Designing a minibinder against a cupin domain-containing protein

Target, a cupin domain-containing protein: MQVFDLKAMKAYSYEERDKNVFYKAKEFKARIIELQAGGEMPTCEMASYVIFYVIEGAAEVRVNQEIINIKEGQCLITEPATLSMRTNDGVKIMGIQVVKS

Starting binder: DRLRRFLEVRYREALRFLRERGLMPGDPARVQDPGWHDEPEEILAAIRMMLRRMSGAERREFMRQFRRALREELRQ

Structure prediction before any mutation:
């Protein structure tokens, strides 16, 4: 049993993004995602279920051809899809990849 | 690590293959890397997902390229 203080966590750069995984199990991975104002998460083909919980700020998430805005306190859950994200003012998100059996 | 890097290259080639044929959703100019995949099996699953967008003929063409790259990798 572990408790994580998401608000206190700092994210490494995209080039070091593997270090942002703060919990890893056979069934899922949890990571911190932080984008500065005007920042983007590149388009990624995700073969897993993905959960985005917004800790702070807001982001525009593209799920295949659909654009969805999420903000602090909201949680987006997707099936496998093509995903990308951008933010105007900055965002901090907990991202979870759930293994599809 | 060597397997992961090999598959990352194949992932980028699959994205390029789809982009060149207009089969990618979103902005194809920004699709450049494997994103959050840090395990070989995750990258393979993503490649398989991309193959499902291809026609049978396109899949065969991609797989010929994949097999050629694999043979070159094993030669090293």
């Amino acid at each position: 049993m572990q408790v994580f203080d998401l608000k206190a966590m700092k994210a490494y750069s995209y080039e070091e993004r593997d270090k942002n995984v703060f919990y890893k199990a056979k069934e899922f991975k949890a990571r911190i995602i932080e984008l500065q104002a005007g920042g983007e998460m590149p388009t990624c083909e995700m073969a897993s279920y993905v959960i985005f919980y917004v800790i702070e700020g807001a982001a525009e998430v593209r799920v295949n051809q659909e654009i969805i805005n999420i903000k602090e306190g909201q949680c987006l859950i997707t099936e496998p899809a093509t995903l990308s994200m951008r933010t105007n003012d900055g965002v901090k998100i907990m991202g979870i990849q759930v293994v599809k059996s | 690590d060597r397997l992961r890097r090999f598959l990352e290259v194949r992932y980028r080639e699959a994205l390029r293959f789809l982009r060149e044929r207009g089969l990618m959703p979103g902005d194809p100019a920004r699709v450049q890397d494997p994103g959050w995949h840090d395990e070989p099996e995750e990258i393979l699953a993503a490649i398989r997902m991309m193959l499902r967008r291809m026609s049978g003929a396109e899949r065969r063409e991609f797989m010929r390229q994949f097999r050629r790259a694999l043979r070159e990798e094993l030669r090293q």

All structures and outcomes described here are predicted by a model, and none comes from an experiment.

Step 1. Binder helix 2 takes A to V at position 45 and M to R at position 50. A45 grazes target A47, and M50 rests against target E45. The variant is predicted to bind worse, so the starting design remains the baseline. It has no reliable pose from which to read a cause.

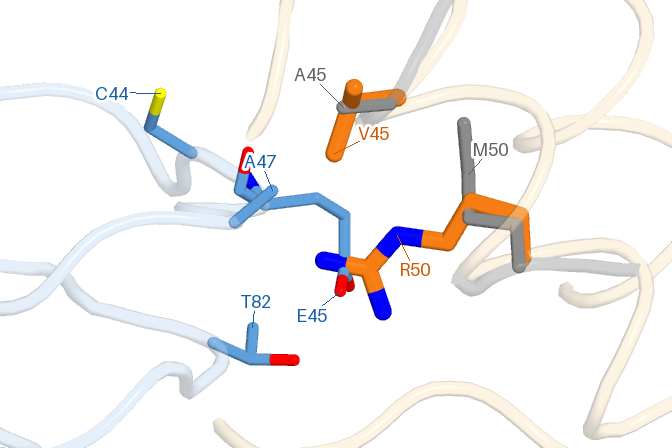
A to V at 45 and M to R at 50, overlaid on the baseline pose near target E45 and A47, with old side chains gray, new ones orange and target residues blue. Dashes in these pictures mark polar contacts in a single prediction; the text follows the consensus of the predictions, so the two can differ.

Step 2. Helix 2 takes E to K at position 42 and A to S at position 45. E42 forms a salt bridge with target K29, and A45 lies near target A47. A weaker binder is expected. Its placement is uncertain, but lysine facing lysine would plausibly turn attraction into repulsion.

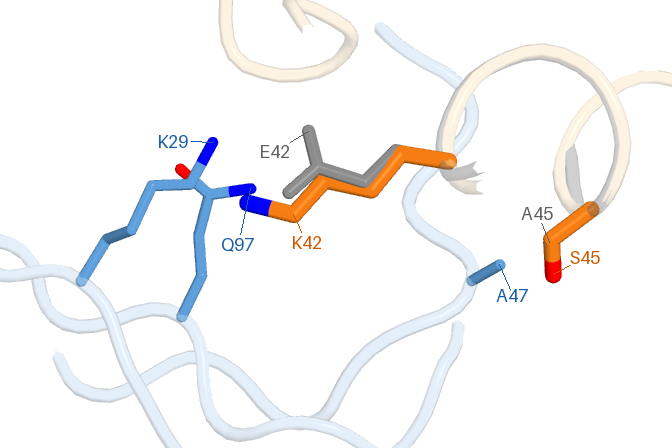
E to K at 42 and A to S at 45, overlaid on the baseline pose near target K29 and A47.

Step 3. The binder loop takes W to L at position 36 and H to N at position 37. W36 lies against target R31, I33, M41, M46, F52 and Q97, while H37 touches target M46 and hydrogen-bonds to the E45 backbone. The variant is predicted to bind far better and becomes the baseline. N37 preserves histidine's contacts. L36 keeps most of the packing and a backbone hydrogen bond to R31, adding another to Q97. Leucine may fit this largely hydrophobic pocket more comfortably, though neither mutation is tested alone.

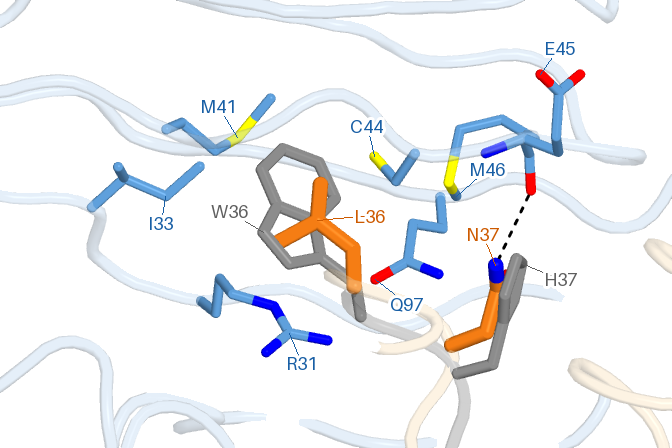
W to L at 36 and H to N at 37, with target R31, E45, M46 and Q97.

Step 4. The loop takes G to S at position 35 and L to K at position 36. The G35 backbone hydrogen-bonds to target R17, and L36 fills the pocket. Predicted binding is far worse. No dependable pose emerges, but burying a positive charge beside target R31 is probably costly.

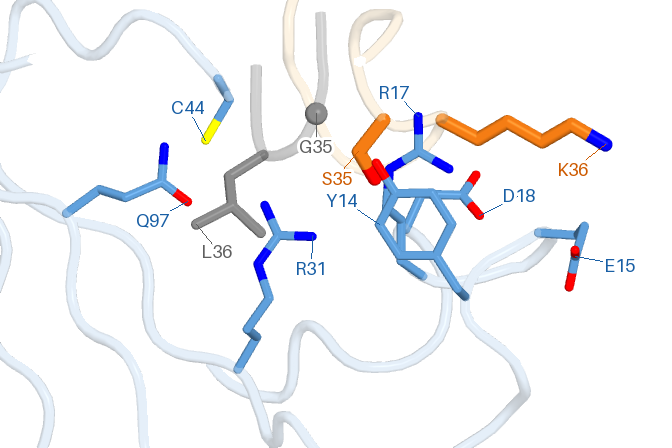
G to S at 35 and L to K at 36, overlaid on the baseline pose near target R17 and R31.

Step 5. Y to F at position 11, in helix 1, accompanies E to K at position 42. Y11 touches target E45 and hydrogen-bonds to its backbone, while E42 pairs with target K29. This is expected to be a much weaker binder. The pose is unresolved, though neither new side chain could make its predecessor's polar contact.

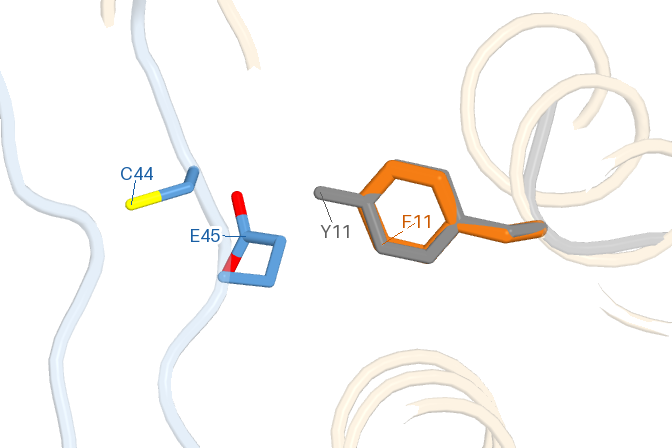
Y to F at 11, overlaid on the baseline pose near target C44 and E45.

Step 6. G to L at position 35 and E to Q at position 42 replace the partners of target R17 and K29. The variant is predicted to bind far worse. L35 trades R17 for target Y14, M41 and R31, and Q42 offers K29 only a hydrogen bond. Binder L36 loses target I33, suggesting that added bulk unseats the loop.

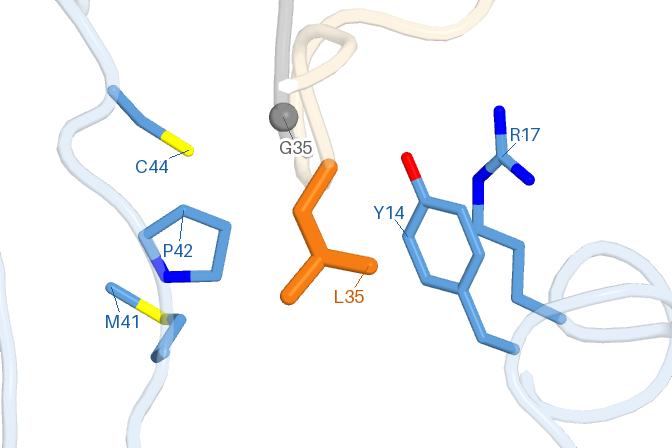
G to L at 35, with target Y14, R17 and M41.

Step 7. Y to F at position 11, beside target E45, accompanies L to I at position 36, in the pocket. A much weaker binder is expected. F11 lacks the hydroxyl that bonds to E45, and I36 loses target I33, M41 and F52. Isoleucine branches closer to the backbone, which may limit its reach.

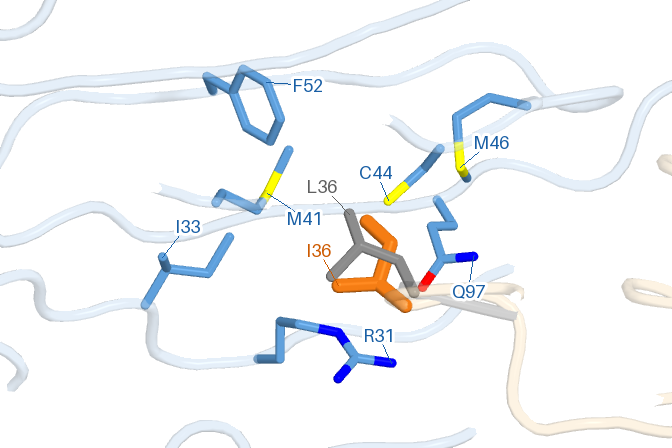
L to I at 36, with target I33, M41, M46 and F52.

Step 8. Y to R at position 11 alters the contact with target E45, and D to Y at position 38 replaces a loop residue salt-bridged to target K29 and R31. Predicted binding is far worse. The variant cannot be placed reliably, but removing an acid from this basic patch probably contributes.

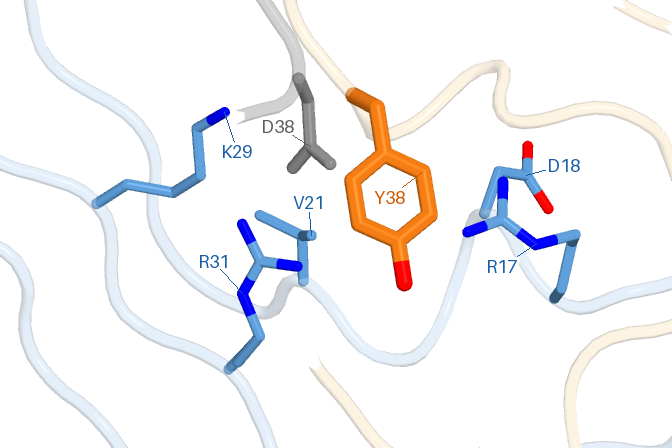
D to Y at 38, with target D18, K29 and R31.

Step 9. Y to D at position 11 and G to A at position 35 replace the hydrogen-bond partners of target E45 and R17. This is expected to be a much weaker binder. The pose shifts, D11 makes no lasting contact, and the A35 backbone bonds to target R31 instead. E45 may repel aspartate, and even a methyl group may disturb the loop.

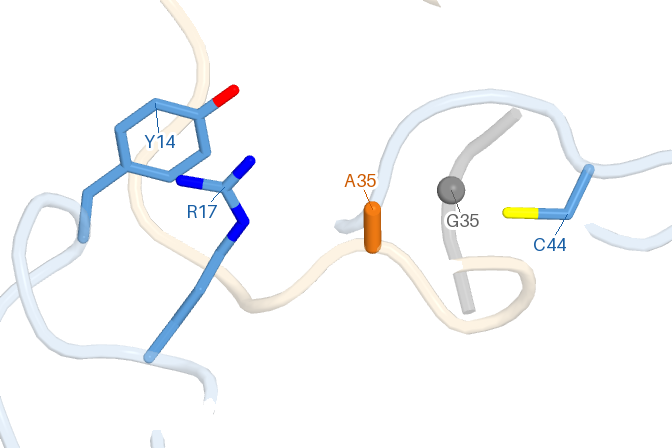
G to A at 35, with target Y14 and R17.

Step 10. Helix 1 takes L to M at position 15, and the loop takes P to E at position 25. Neither old residue consistently touches the target. The variant is predicted to bind better, and both mutations enter the baseline. M15 only brushes target T43, as E25 does target R62, so the contacts hardly explain the gain.

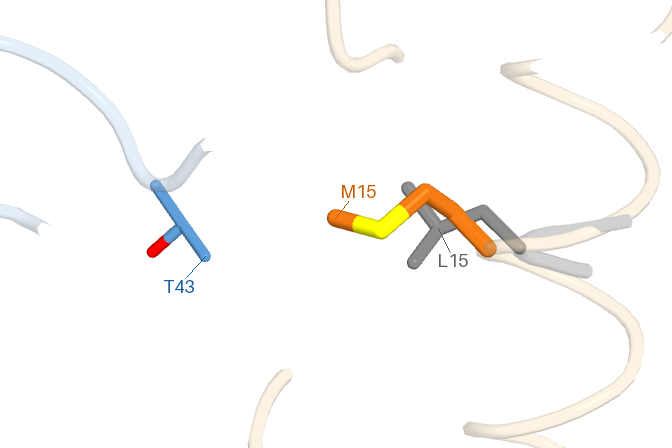
L to M at 15, with target T43.

Step 11. L to E at position 36, in the pocket, accompanies M to Y at position 49, in helix 2. M49 spans target E45, M46, A47, P80 and A81. The variant is predicted to bind far worse. E36 gains a salt bridge to target R31 but loses I33, M41 and F52, while Y49 retains only E45 and P80. The charge pair apparently cannot repay the lost packing.

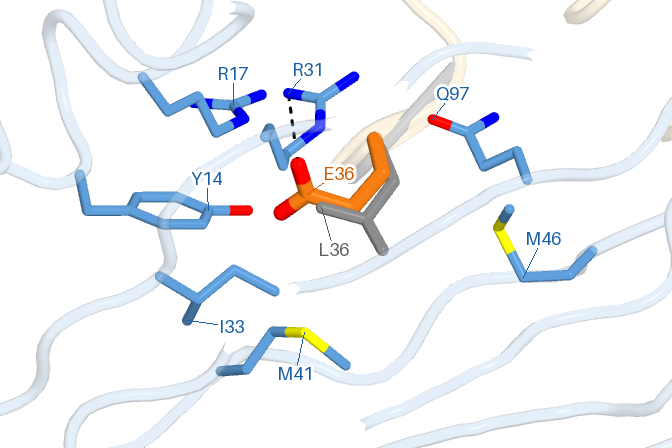
L to E at 36, with target R31, I33 and M41.

Step 12. The mutations are E to Q at position 25, which skims target R62, and E to A at position 42, the partner of target K29. A much weaker binder is expected. Q25 settles against target Q65, but A42 holds nothing. The missing K29 salt bridge is a likely cause.

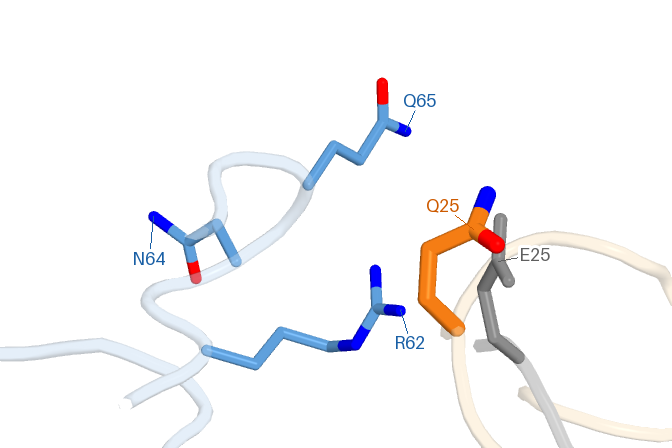
E to Q at 25, with target R62 and Q65.

Step 13. R to N at position 30 replaces a loop residue salt-bridged to target E40, and M to F at position 49 alters the packing around target A47. Predicted binding is about the same, and the baseline stands. N30 loses the bridge, while F49 keeps target A47, P80 and A81. The bridge may be dispensable, unless the mutations offset each other.

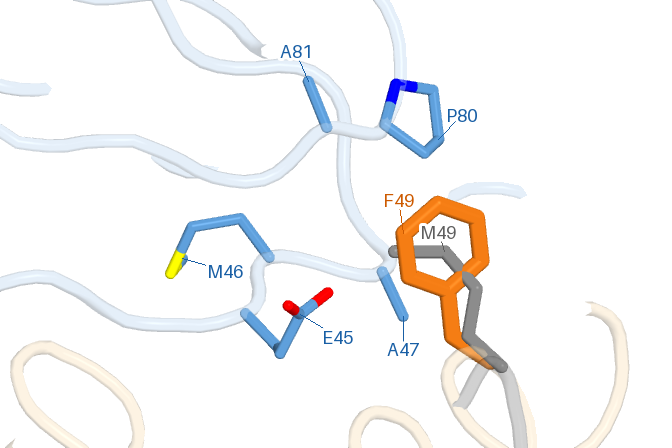
M to F at 49, with target A47, P80 and A81.

Step 14. The loop takes D to W at position 33, and helix 2 takes R to T at position 53. D33 pairs with target R17, while R53 pairs with target E45 and hydrogen-bonds to T82. The variant is predicted to bind far worse. W33 leans on target R17, I33 and M41, binder L36 loses I33, and T53 disengages. Lost salt bridges and pocket crowding could both contribute.

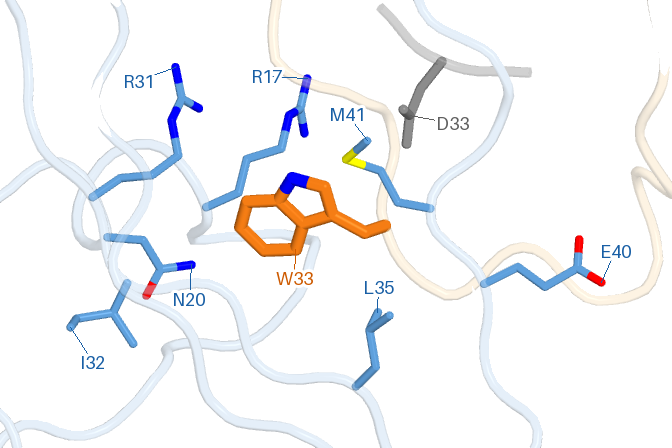
D to W at 33, with the old binder overlaid on the new pose near target R17 and M41.

Step 15. Helix 1 takes F to Y at position 17 and R to M at position 19. F17 has no stable target contact, and R19 just reaches target T43. This is expected to be a stronger binder and becomes the baseline. Y17 stays off the interface, but M19 and M15 now press against T43, M15 also meets target C44, and E25 engages target R62. Closer packing here probably helps.

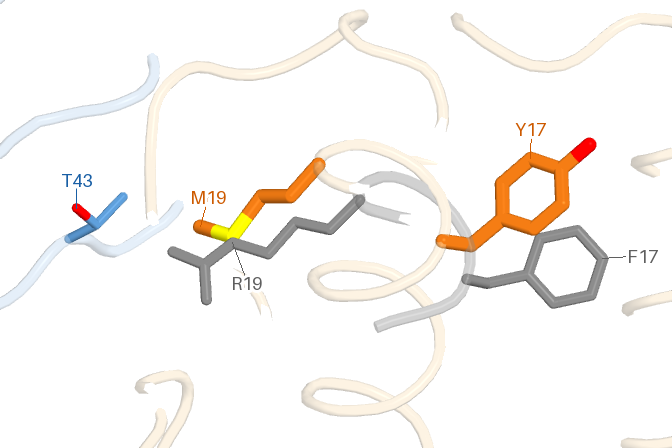
R to M at 19 and F to Y at 17, with target T43.

Step 16. A to L at position 14, in helix 1, and M to L at position 54, just after helix 2, replace residues without persistent target contacts. Predicted binding is essentially unchanged, and neither is kept. The leucines also miss the target, which likely explains why.

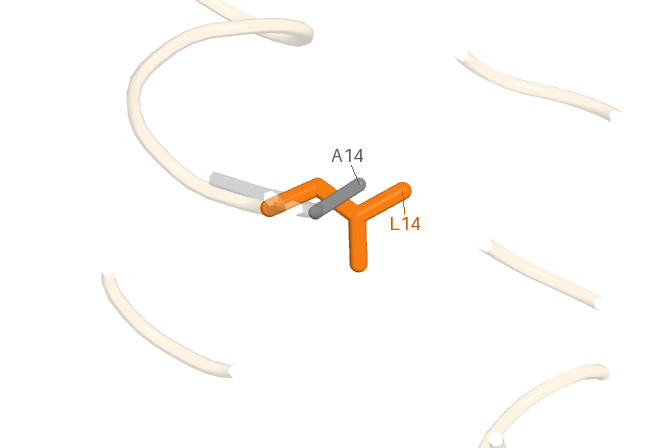
A to L at 14, with no target residue close enough to draw.

Step 17. The loop takes E to S at position 25 and N to V at position 37. E25 touches target Q65 and forms a salt bridge with R62, while N37 bonds to the target E45 backbone. The variant is predicted to bind worse. S25 bonds to the target N64 backbone instead, and V37 only rests on target M46. Either lost polar contact could be responsible.

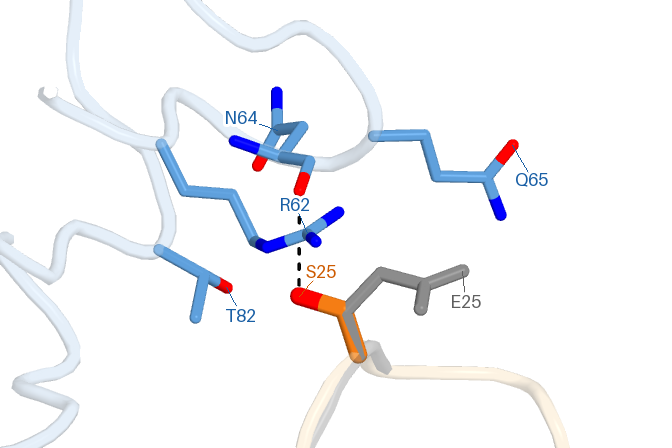
E to S at 25, with target R62, N64 and Q65.

Step 18. Helix 2 takes L to V at position 44, and helix 3 takes E to R at position 72, both outside the interface. An equally strong binder is expected, so the baseline stands. The new residues remain uninvolved, presumably why even a charge reversal matters little.

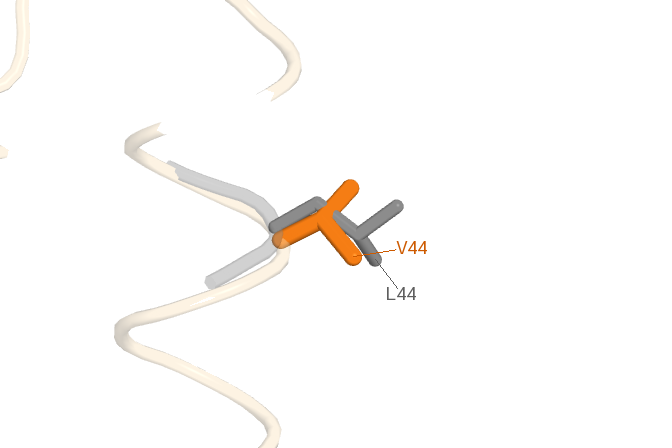
L to V at 44, with no target residue in range.

Step 19. Y to F at position 11 and E to P at position 25 replace the partners of target E45 and R62. This is expected to be a weaker binder. F11 touches E45, and P25 touches target R62 and T82, but this packing seemingly cannot replace the hydrogen bond and salt bridge.

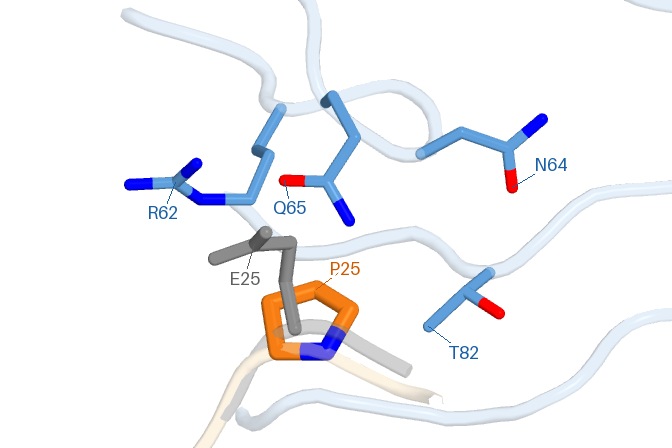
E to P at 25, with target R62 and T82.

The best design carries the mutations of steps 3, 10 and 15 and is predicted to bind far better than the start.

Its sequence: DRLRRFLEVRYREAMRYLMERGLMEGDPARVQDPGLNDEPEEILAAIRMMLRRMSGAERREFMRQFRRALREELRQ

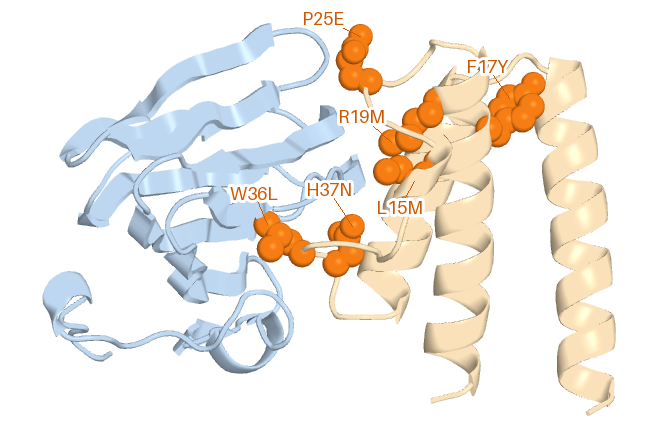
The final complex, with the target pale blue, the binder pale orange and side chains that differ from the start as orange spheres.

The predictions favor a binder loop that places leucine at position 36 among target R31, I33, M41, M46 and F52, flanked by glycine at 35 and a hydrogen-bonding residue such as asparagine at 37. Around it they favor complementary charges: binder E25 against target R62, D33 against R17, D38 against K29 and R31, E42 against K29, and R53 against E45. They also favor tyrosine at binder position 11 to bond to the target E45 backbone, methionines at 15 and 19 against target T43, and a nonpolar side chain at 49.

They disfavor charged residues or isoleucine at binder position 36, larger residues at 35, and loss of the Y11 hydroxyl or the E42 charge. Because the mutations come in pairs, each of these preferences remains an inference.